An antibody approaching this site on biphenyl 2,3-dioxygenase from Planctomycetota faced two kinds of chemistry at once. Short strands presented hydrophobic side chains, while the neighbouring loops mixed aspartates, histidines and an arginine with glycines and prolines. The problem was to cover the nonpolar surfaces without leaving buried polar groups short of partners.

The target sequence, possibly a single domain of the enzyme, was: MSDFLAAAKVADVPEGGKLCLEVDDRFVVIVHLDGQYYCVDDVCTHDGGPLGDGELDEGCLVCPRHGAKFDVRTGEAAEMPATEPTARHEVKVEGDEILVKLADD

The starting antibody Fv was: VH: QVQLVQSGAEVKKPGASVKVSCKASGYTFTSHFMHWVRQAPGQGLEWMGEIEPGDGIPNYNEKFKSRVTMTRDTSTSTVYMELSSLRSEDTAVYYCARGNDYGLQDLWGQGTTVTVSS VL: DIQMTQSPSSLSASVGDRVTITCRASQGITFGLAWYQQKPGKAPKLLIYSASRLQTGVPSRFSGSGSGTDFTFTISSLQPEDIATYYCQQYAYLPDTFGQGTKLEIK

Co-folded model of the target and the binder:
Amino acid sequence: MSDFLAAAKVADVPEGGKLCLEVDDRFVVIVHLDGQYYCVDDVCTHDGGPLGDGELDEGCLVCPRHGAKFDVRTGEAAEMPATEPTARHEVKVEGDEILVKLADD
Amino acid sequence: QVQLVQSGAEVKKPGASVKVSCKASGYTFTSHFMHWVRQAPGQGLEWMGEIEPGDGIPNYNEKFKSRVTMTRDTSTSTVYMELSSLRSEDTAVYYCARGNDYGLQDLWGQGTTVTVSS
Amino acid sequence: DIQMTQSPSSLSASVGDRVTITCRASQGITFGLAWYQQKPGKAPKLLIYSASRLQTGVPSRFSGSGSGTDFTFTISSLQPEDIATYYCQQYAYLPDTFGQGTKLEIK
Repeated sequence: MSDFLAAAKVADVPEGGKLCLEVDDRFVVIVHLDGQYYCVDDVCTHDGGPLGDGELDEGCLVCPRHGAKFDVRTGEAAEMPATEPTARHEVKVEGDEILVKLADD
Repeated sequence: QVQLVQSGAEVKKPGASVKVSCKASGYTFTSHFMHWVRQAPGQGLEWMGEIEPGDGIPNYNEKFKSRVTMTRDTSTSTVYMELSSLRSEDTAVYYCARGNDYGLQDLWGQGTTVTVSS
Repeated sequence: DIQMTQSPSSLSASVGDRVTITCRASQGITFGLAWYQQKPGKAPKLLIYSASRLQTGVPSRFSGSGSGTDFTFTISSLQPEDIATYYCQQYAYLPDTFGQGTKLEIK
């Protein structure tokens, strides 16, 4: 069973911002959107390449390799060429810390 | 057993075309991207593009897009790279390389030397 | 396109030395950085991916670190079989691009 792990400070992820980081040997992206924090794998399921440098477009991360889109709230593929979701992780805020509970593989 | 075997060396004149083949074995051909990377003598590596073998959709480096064509034949587990309008600076070793689960080239063919002599 | 600049372009070191090669990206690539070894007459071999992760079967004397734009590749104790040219590669954005290479010679 995974637990919530301290990942980042609230100050490091302002509204509309994102942060790519490693949590417990897993590369993830934290996104601050509409007052809420989300966390997904730094993985584009189209070719396995990194996702997290992509721009945010209306709640989706746009993969900088082929332009696949992933909804940060659910991890679901929202636009071709990706068809499979990337993993979504649970997030909570305690004080000034963002904590992440990694989904099971 | 898992391997990529490329076609043999080629000598071409400027203005000609070359088509290099890369036969995959020992793994599921359609589950991995195939990349093409070239290396001119004494120079570094240059990514030319990739192809998804399942649907045959290529993605080319803009530098080569007007002259390169990548195709595949799923019945023979073979990808092809054709480069047209050859110039002397196209003299290089051309590698095919399989994409891994992270989008990186983890298995490489032996290389195909293409010499363009004026 | 993202340009990758390696330093140094060549170096000479003794067996047992610690060797460090750096790679700088022209824009942020977070962790999308790999290191390859190429011996004369051979295809490149992947050593490190995601800036710091060792590829299966690669000796632990090889390591990588960094994120964003500045990356370091280290051989902790140089061995004779490490004579090669080393390349970094960014794969965060297409087209993939490689550094110009670092030729390592044993003194």

Residues were numbered sequentially along each chain, without an antibody numbering scheme. Binder residues carry the prefix VH or VL, and all others belong to the target. Every structure and change in binding described here was computed, not measured. Each mutant was made from, and compared with, the best design so far, called the parent sequence.

The first mutant combined VH D101N, VL I29K, VL Y91W and VL D96W. VH D101 had grazed target D47 and G48, and VL I29 had grazed D53. VL Y91 had rested on P50 with a backbone hydrogen bond to R65, which also formed a salt bridge with VL D96. For binding to the target, the combination was predicted to be highly detrimental, and it was discarded. No reliable pose emerged. Two tryptophans may have crowded the region around R65, but no single mutation could be blamed.

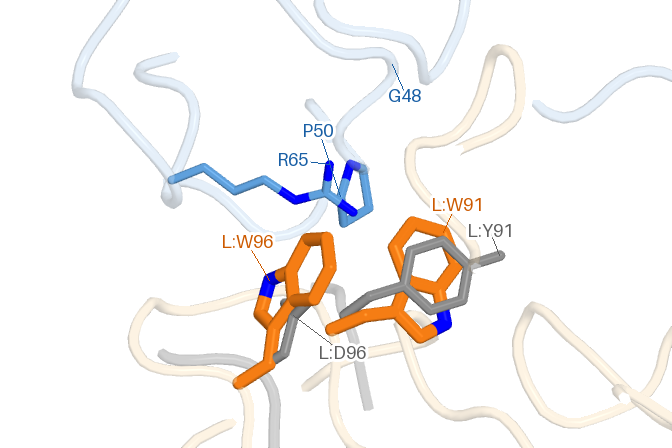
VL Y91W and VL D96W are shown with target G48, P50 and R65, with old side chains in gray, new ones in orange and target residues in blue. Throughout, dashed lines are the polar contacts of just the one model drawn; the description keeps to bonds found in a majority of the models.

Next came VH G103D, VL G28S, VL R53Y and VL Y91M. VH G103 had shared a backbone hydrogen bond with target D47, VL G28 had skimmed D53, and VL Y91 had covered P50. VL R53 had paired with E22 and contacted D25 and F27. The mutant was expected to bind less readily and was set aside. VH D103 gained a salt bridge to R65 but lost the backbone bond and lay near the like charge of D47. The E22 salt bridge and the packing on P50 also disappeared, so several losses probably contributed.

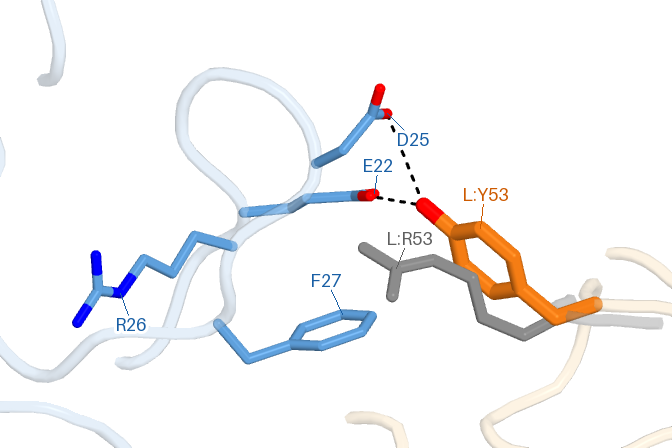
VL R53Y is shown with target E22, D25, R26 and F27.

Another mutant carried VH Y102S, VL F31S, VL Y91R and VL A92G. VL F31 had lain against target C20, L21 and F27, and VL Y91 against P50, while VH Y102 and VL A92 had only brushed the loops. With these mutations in place, predicted binding fell steeply, and the parent sequence stood. There was no dependable pose to inspect, although removing three aromatic rings plausibly cost too much nonpolar surface.

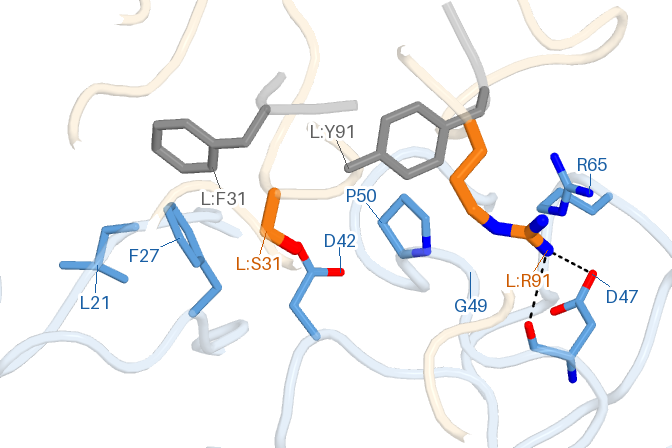
VL Y91R and VL F31S appear among target residues including L21, F27, P50 and R65.

VH G103F alone replaced the glycine whose backbone bonded to that of target D47. In this mutant, the modelled interaction was disfavoured, so glycine stayed. The phenylalanine pressed against D47, G49 and R65, but the backbone bond vanished and VL F31 lost its packing against C20. Aspartate here had been accompanied by the same losses, suggesting that a side chain hindered the close approach of the two backbones.

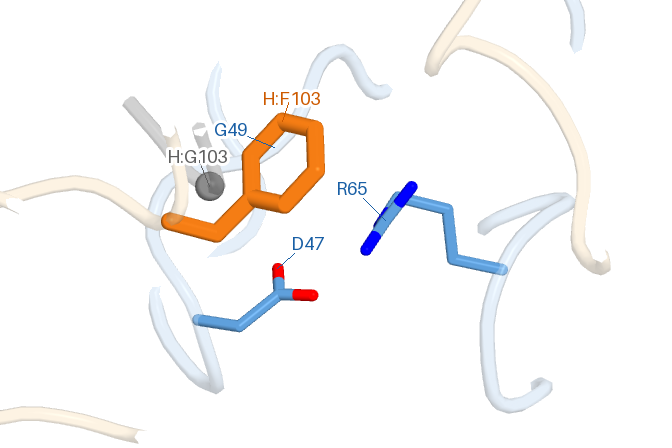
VH G103F is shown beside target D47, G49 and R65.

VH N59F, VH D101A, VH Y102M and VL S50L were then made together. VH N59 had hydrogen-bonded to target H66, VL S50 had touched F27, and VH D101 and VH Y102 had bordered D47 and G48. According to the prediction, the mutant was no better or worse at holding the target, and it was not adopted. VH F59 lay against H46 and H66, VL L50 still met F27, and VL R53 gained a salt bridge to D25. These contacts may have offset the lost hydrogen bond.

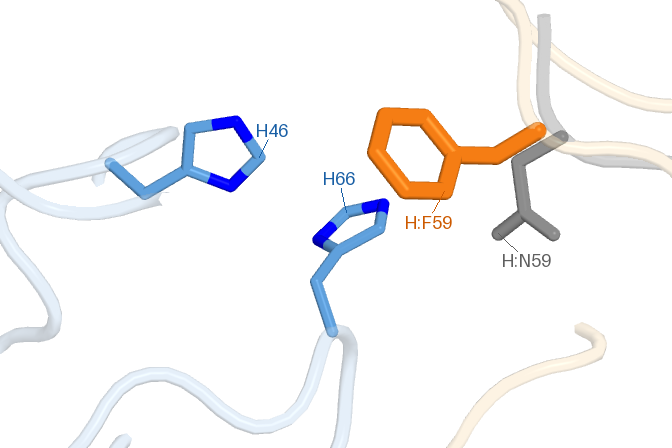
VH N59F is drawn with target H46 and H66.

VH D101Y enlarged a CDR-H3 residue that had scarcely reached target D47 and G48. Introducing it gave a large decline in computed binding, and it was rejected. The tyrosine reached V43, and VH E50 gained a salt bridge to R65. These added contacts did not explain the decline.

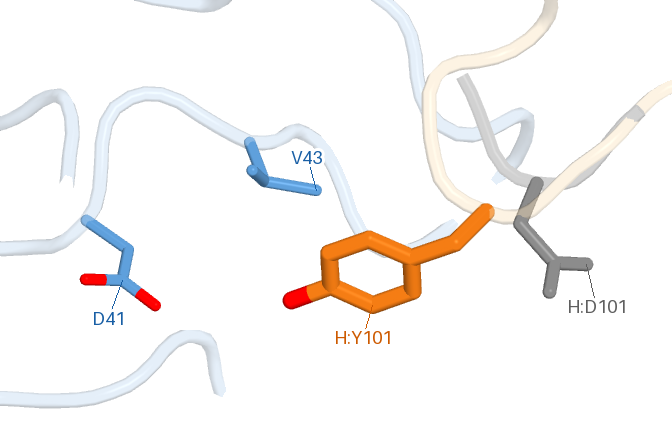
VH D101Y is shown with target D41 and V43.

VL Y91D put a carboxylate in place of the CDR-L3 ring that covered target P50. The mutation was predicted to be strongly detrimental to binding, and tyrosine was retained. The backbone bond to R65 survived, but the packing against P50 was lost, as was that of VH E52 against H46. A small, charged side chain was presumably a poor partner for the nonpolar proline ring.

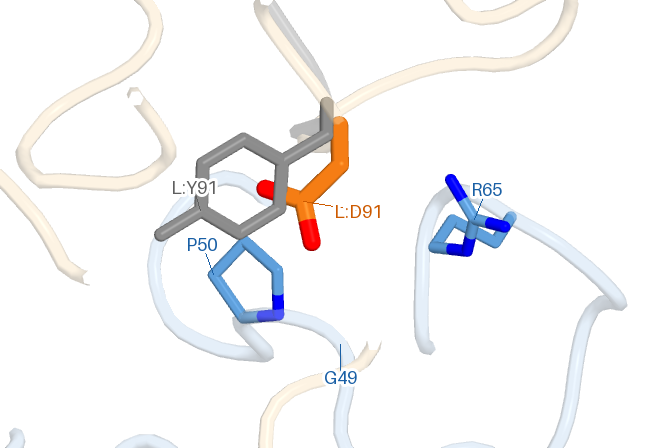
VL Y91D appears beside target G49, P50 and R65.

The following mutant joined VL T30Y, VL S50K, VL Y91R and VL L94I. VL T30 had contacted target C20 and D53, VL S50 had met F27, VL Y91 had covered P50, and VL L94 had leaned on R65 and H66. This binder was expected to engage the target far less readily and was dropped. VL K50 formed a salt bridge with D42, and VL R91 formed one with D47. However, that arginine gave up P50 and approached the positive R65, which may have outweighed the new ion pairs.

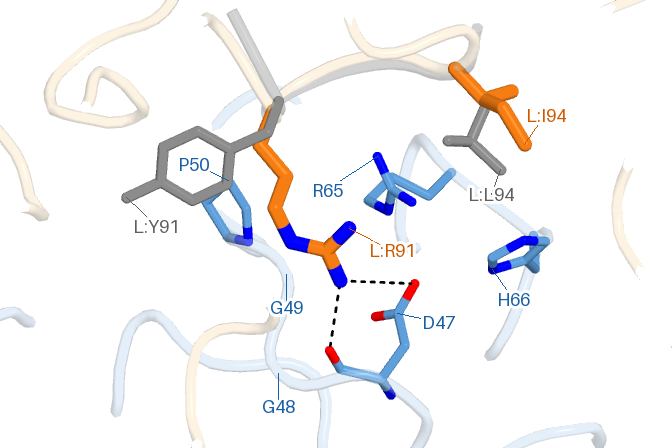
VL Y91R and VL L94I are shown with target residues including D47, P50, R65 and H66.

VL I29V shortened a CDR-L1 side chain in marginal contact with target D53. With valine in place, predicted binding stayed about level, and the parent sequence was kept. Contact with D53 remained marginal, so the missing carbon probably mattered little to the interface.

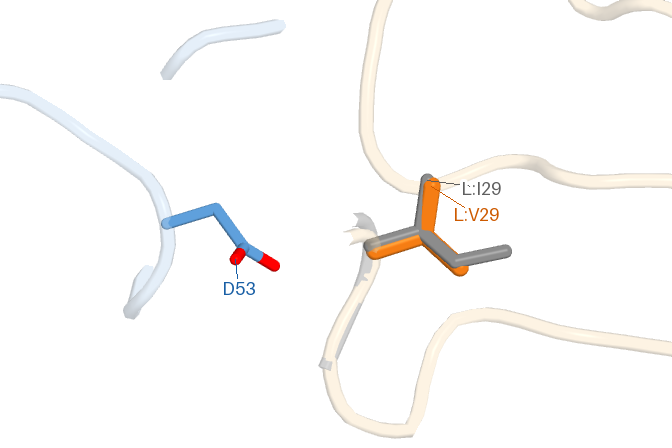
VL I29V is drawn with target D53.

VH Y102K altered a CDR-H3 residue that had skirted the target loop from D47 to P50. The modelled interaction was favoured, and this mutant became the parent sequence. Lysine touched the loop just as lightly, and VL R53 lost its hydrogen bond to the D25 backbone, so direct contacts did not account for the gain. Longer-range attraction to the acidic surface was one possible cause.

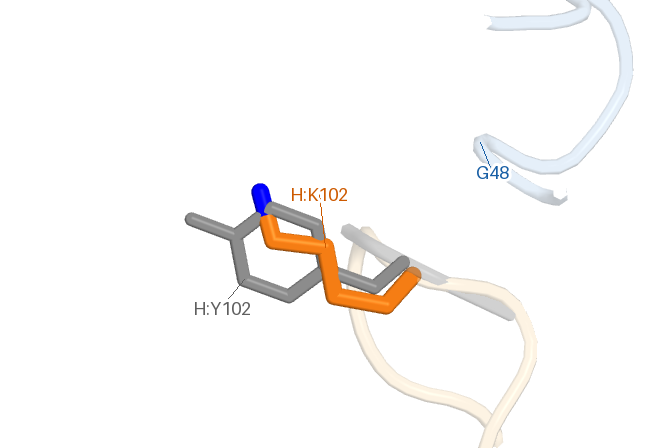
VH Y102K is shown next to target G48.

Onto this parent sequence went VL S50N, VL Y91V, VL A92M and VL L94D. VL S50 had met target F27, VL Y91 had covered P50, VL A92 had brushed the loops, and VL L94 had rested on R65 and H66. The prediction made this mutant much worse at holding the target, and it was discarded. VL D94 formed a salt bridge with R65 and a hydrogen bond with H66, but the pose shifted, and VH E50 and VH N59 lost their bonds to H66. The new polar contacts apparently came at the expense of existing ones.

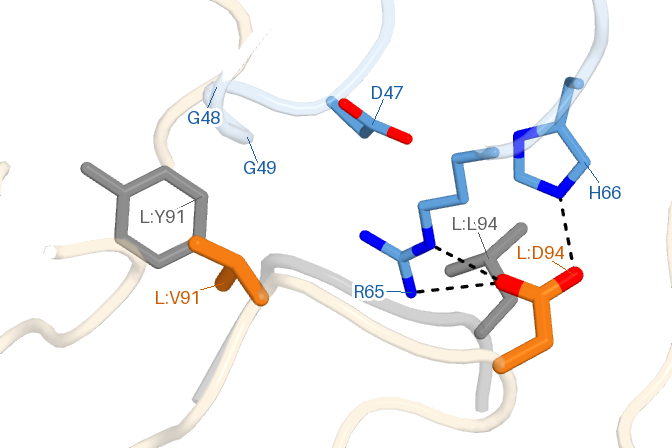
VL L94D and VL Y91V are shown with target D47, G48, G49, R65 and H66, with the old binder laid onto the new pose.

VH E50L replaced a CDR-H2 glutamate that hydrogen-bonded to target H66. Introducing leucine brought a steep decline in predicted binding, so glutamate remained. Leucine hardly reached H66 and its side chain could not accept a hydrogen bond, which probably deprived the histidine of an important partner.

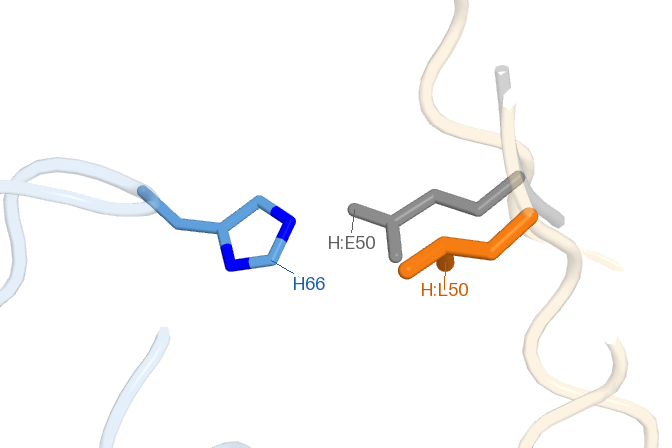
VH E50L is drawn beside target H66.

VH E52D shortened the glutamate that lay against target H46 and hydrogen-bonded to it. For binding, the mutation was computed to be detrimental, and it was not kept. Aspartate made no lasting contact with the target, although VL R53 regained its bond to D25. Because the charge was unchanged, the likely fault was insufficient reach.

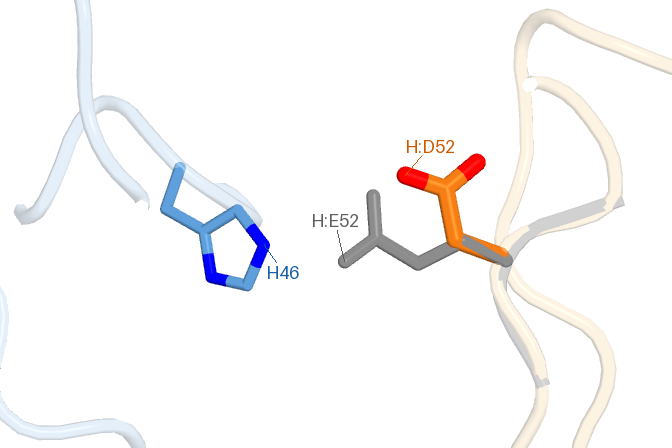
VH E52D is shown with target H46.

VL Y91L exchanged the ring over target P50 for a branched hydrocarbon. The mutant was predicted to bind less readily, leaving the parent sequence unchanged. Leucine kept both the P50 packing and the backbone bond to R65, so the contacts alone gave no explanation. A flat ring may simply have fitted the proline better.

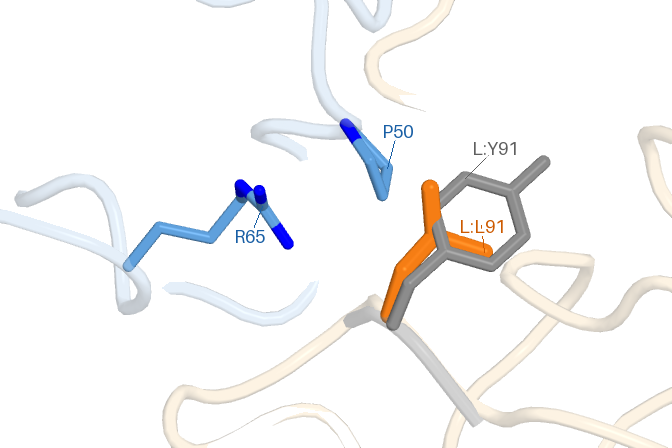
VL Y91L appears with target P50 and R65.

A further mutant combined VH F33H, VH G99L, VH K102H and VL A92L. VH F33 had rested on target H46 and D47, VH G99 had made no persistent contact, and VH K102 had skirted D47 to P50. VL A92 had lightly touched P50, D53, P64 and R65. With these mutations in place, predicted binding rose, and all four entered the parent sequence.

VL L92 now nestled against P50, G52 and P64 and made a backbone hydrogen bond to R65, while VL Y91 lost its own. VH H33 kept the H46 contact, and VH L99 and VH H102 only grazed the target. Better filling between the prolines was a plausible source of the gain, but no mutant isolated it. Lysine at VH 102 was evidently dispensable in this combination.

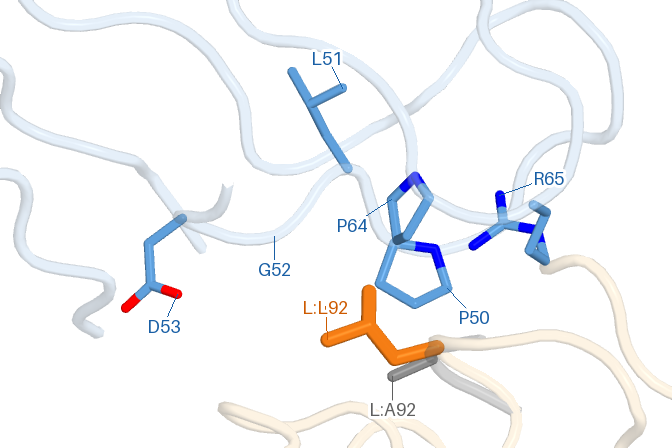
VL A92L is shown among target P50, L51, G52, D53, P64 and R65.

VL Y91F then removed only the hydroxyl from the ring covering target P50. The modelled interaction was essentially unaffected, and tyrosine stayed. Phenylalanine still covered P50, although VL L92 lost its packing against G52. Taken with the aspartate and leucine mutants, this suggested that the aromatic ring mattered more than its hydroxyl.

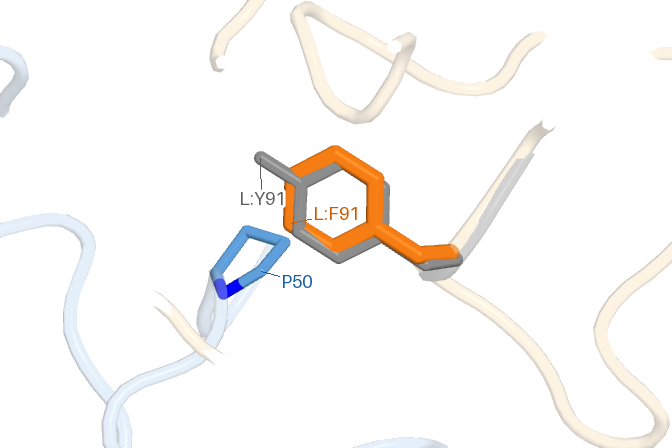
VL Y91F is drawn with target P50.

VL F31L replaced the CDR-L1 ring that lay across target C20, L21 and F27. According to the prediction, it made the binder far worse at holding the target, and it was rejected. Leucine left that patch and merely brushed D53, while VL T30 lost C20 and VL R53 lost its contacts with D25. The phenylalanine thus seemed to anchor its neighbours in a way that hydrophobicity alone could not.

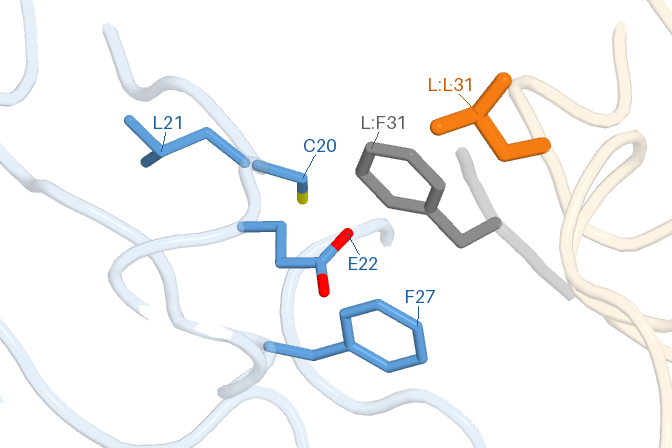
VL F31L is shown with target C20, L21, E22 and F27.

VH E52T, VH N59L, VL T30K and VL L92W were also combined. VH E52 had bonded to target H46, VH N59 had grazed H66, VL T30 had touched C20 and D53, and VL L92 had sat against P50, G52 and P64. Introducing the set produced a large decline in predicted binding, and the parent sequence stood. No trustworthy pose was found. Lost reach toward H46 and excess bulk near the prolines were possible causes.

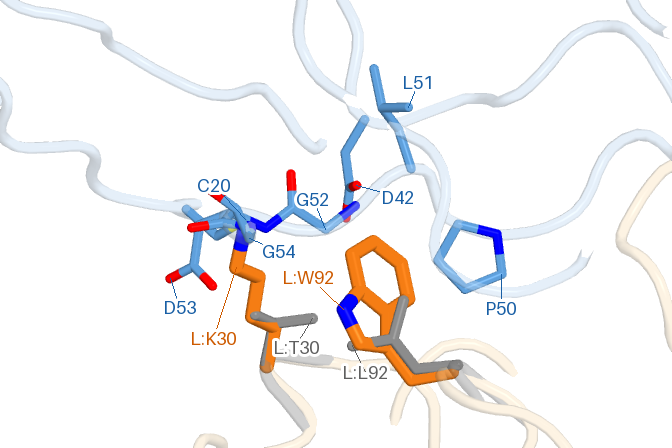
VL L92W and VL T30K are shown with target residues including C20, P50, G52 and D53, with the mutant laid onto the pose of the parent sequence.

The best design therefore differed from the start by VH F33H, VH G99L, VH Y102H (by way of lysine) and VL A92L, and its predicted binding was far better.

Its sequence was: VH: QVQLVQSGAEVKKPGASVKVSCKASGYTFTSHHMHWVRQAPGQGLEWMGEIEPGDGIPNYNEKFKSRVTMTRDTSTSTVYMELSSLRSEDTAVYYCARLNDHGLQDLWGQGTTVTVSS VL: DIQMTQSPSSLSASVGDRVTITCRASQGITFGLAWYQQKPGKAPKLLIYSASRLQTGVPSRFSGSGSGTDFTFTISSLQPEDIATYYCQQYLYLPDTFGQGTKLEIK

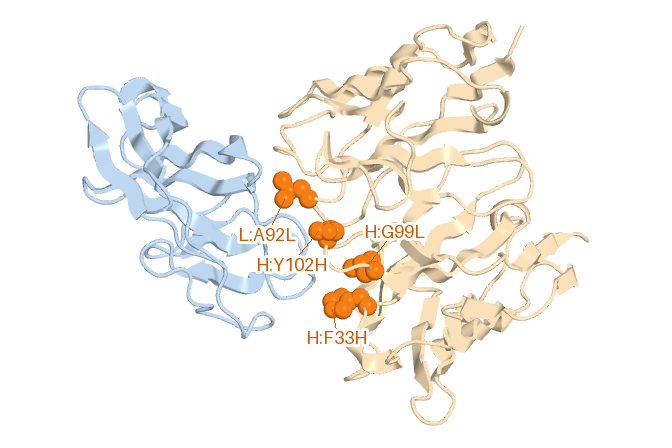
The whole final complex is shown with the target in pale blue, the binder in pale orange and the side chains that differ from the start as orange spheres.

On the nonpolar parts of this target, the predictions favoured phenylalanine at VL 31 against C20, L21 and F27, and tyrosine or phenylalanine at VL 91 over P50. Leucine at VL 92 between P50 and P64, and arginine at VL 53 beside E22, also appeared suitable, although both were tested only in combined mutants. On the polar loops, the predictions favoured glutamates at VH 50 and VH 52 to hydrogen-bond with H66 and H46, and glycine at VH 103 next to D47. The peripheral VH 102 accepted lysine or, in combination, histidine.

The predictions argued against replacing either key VL ring with a nonaromatic side chain, shortening VH E52, making VH E50 nonpolar, or placing a large aromatic residue at VH 101 or VH 103. They also gave no reason to trade established packing or hydrogen bonds for new salt bridges, which repeatedly appeared in mutants expected to bind worse.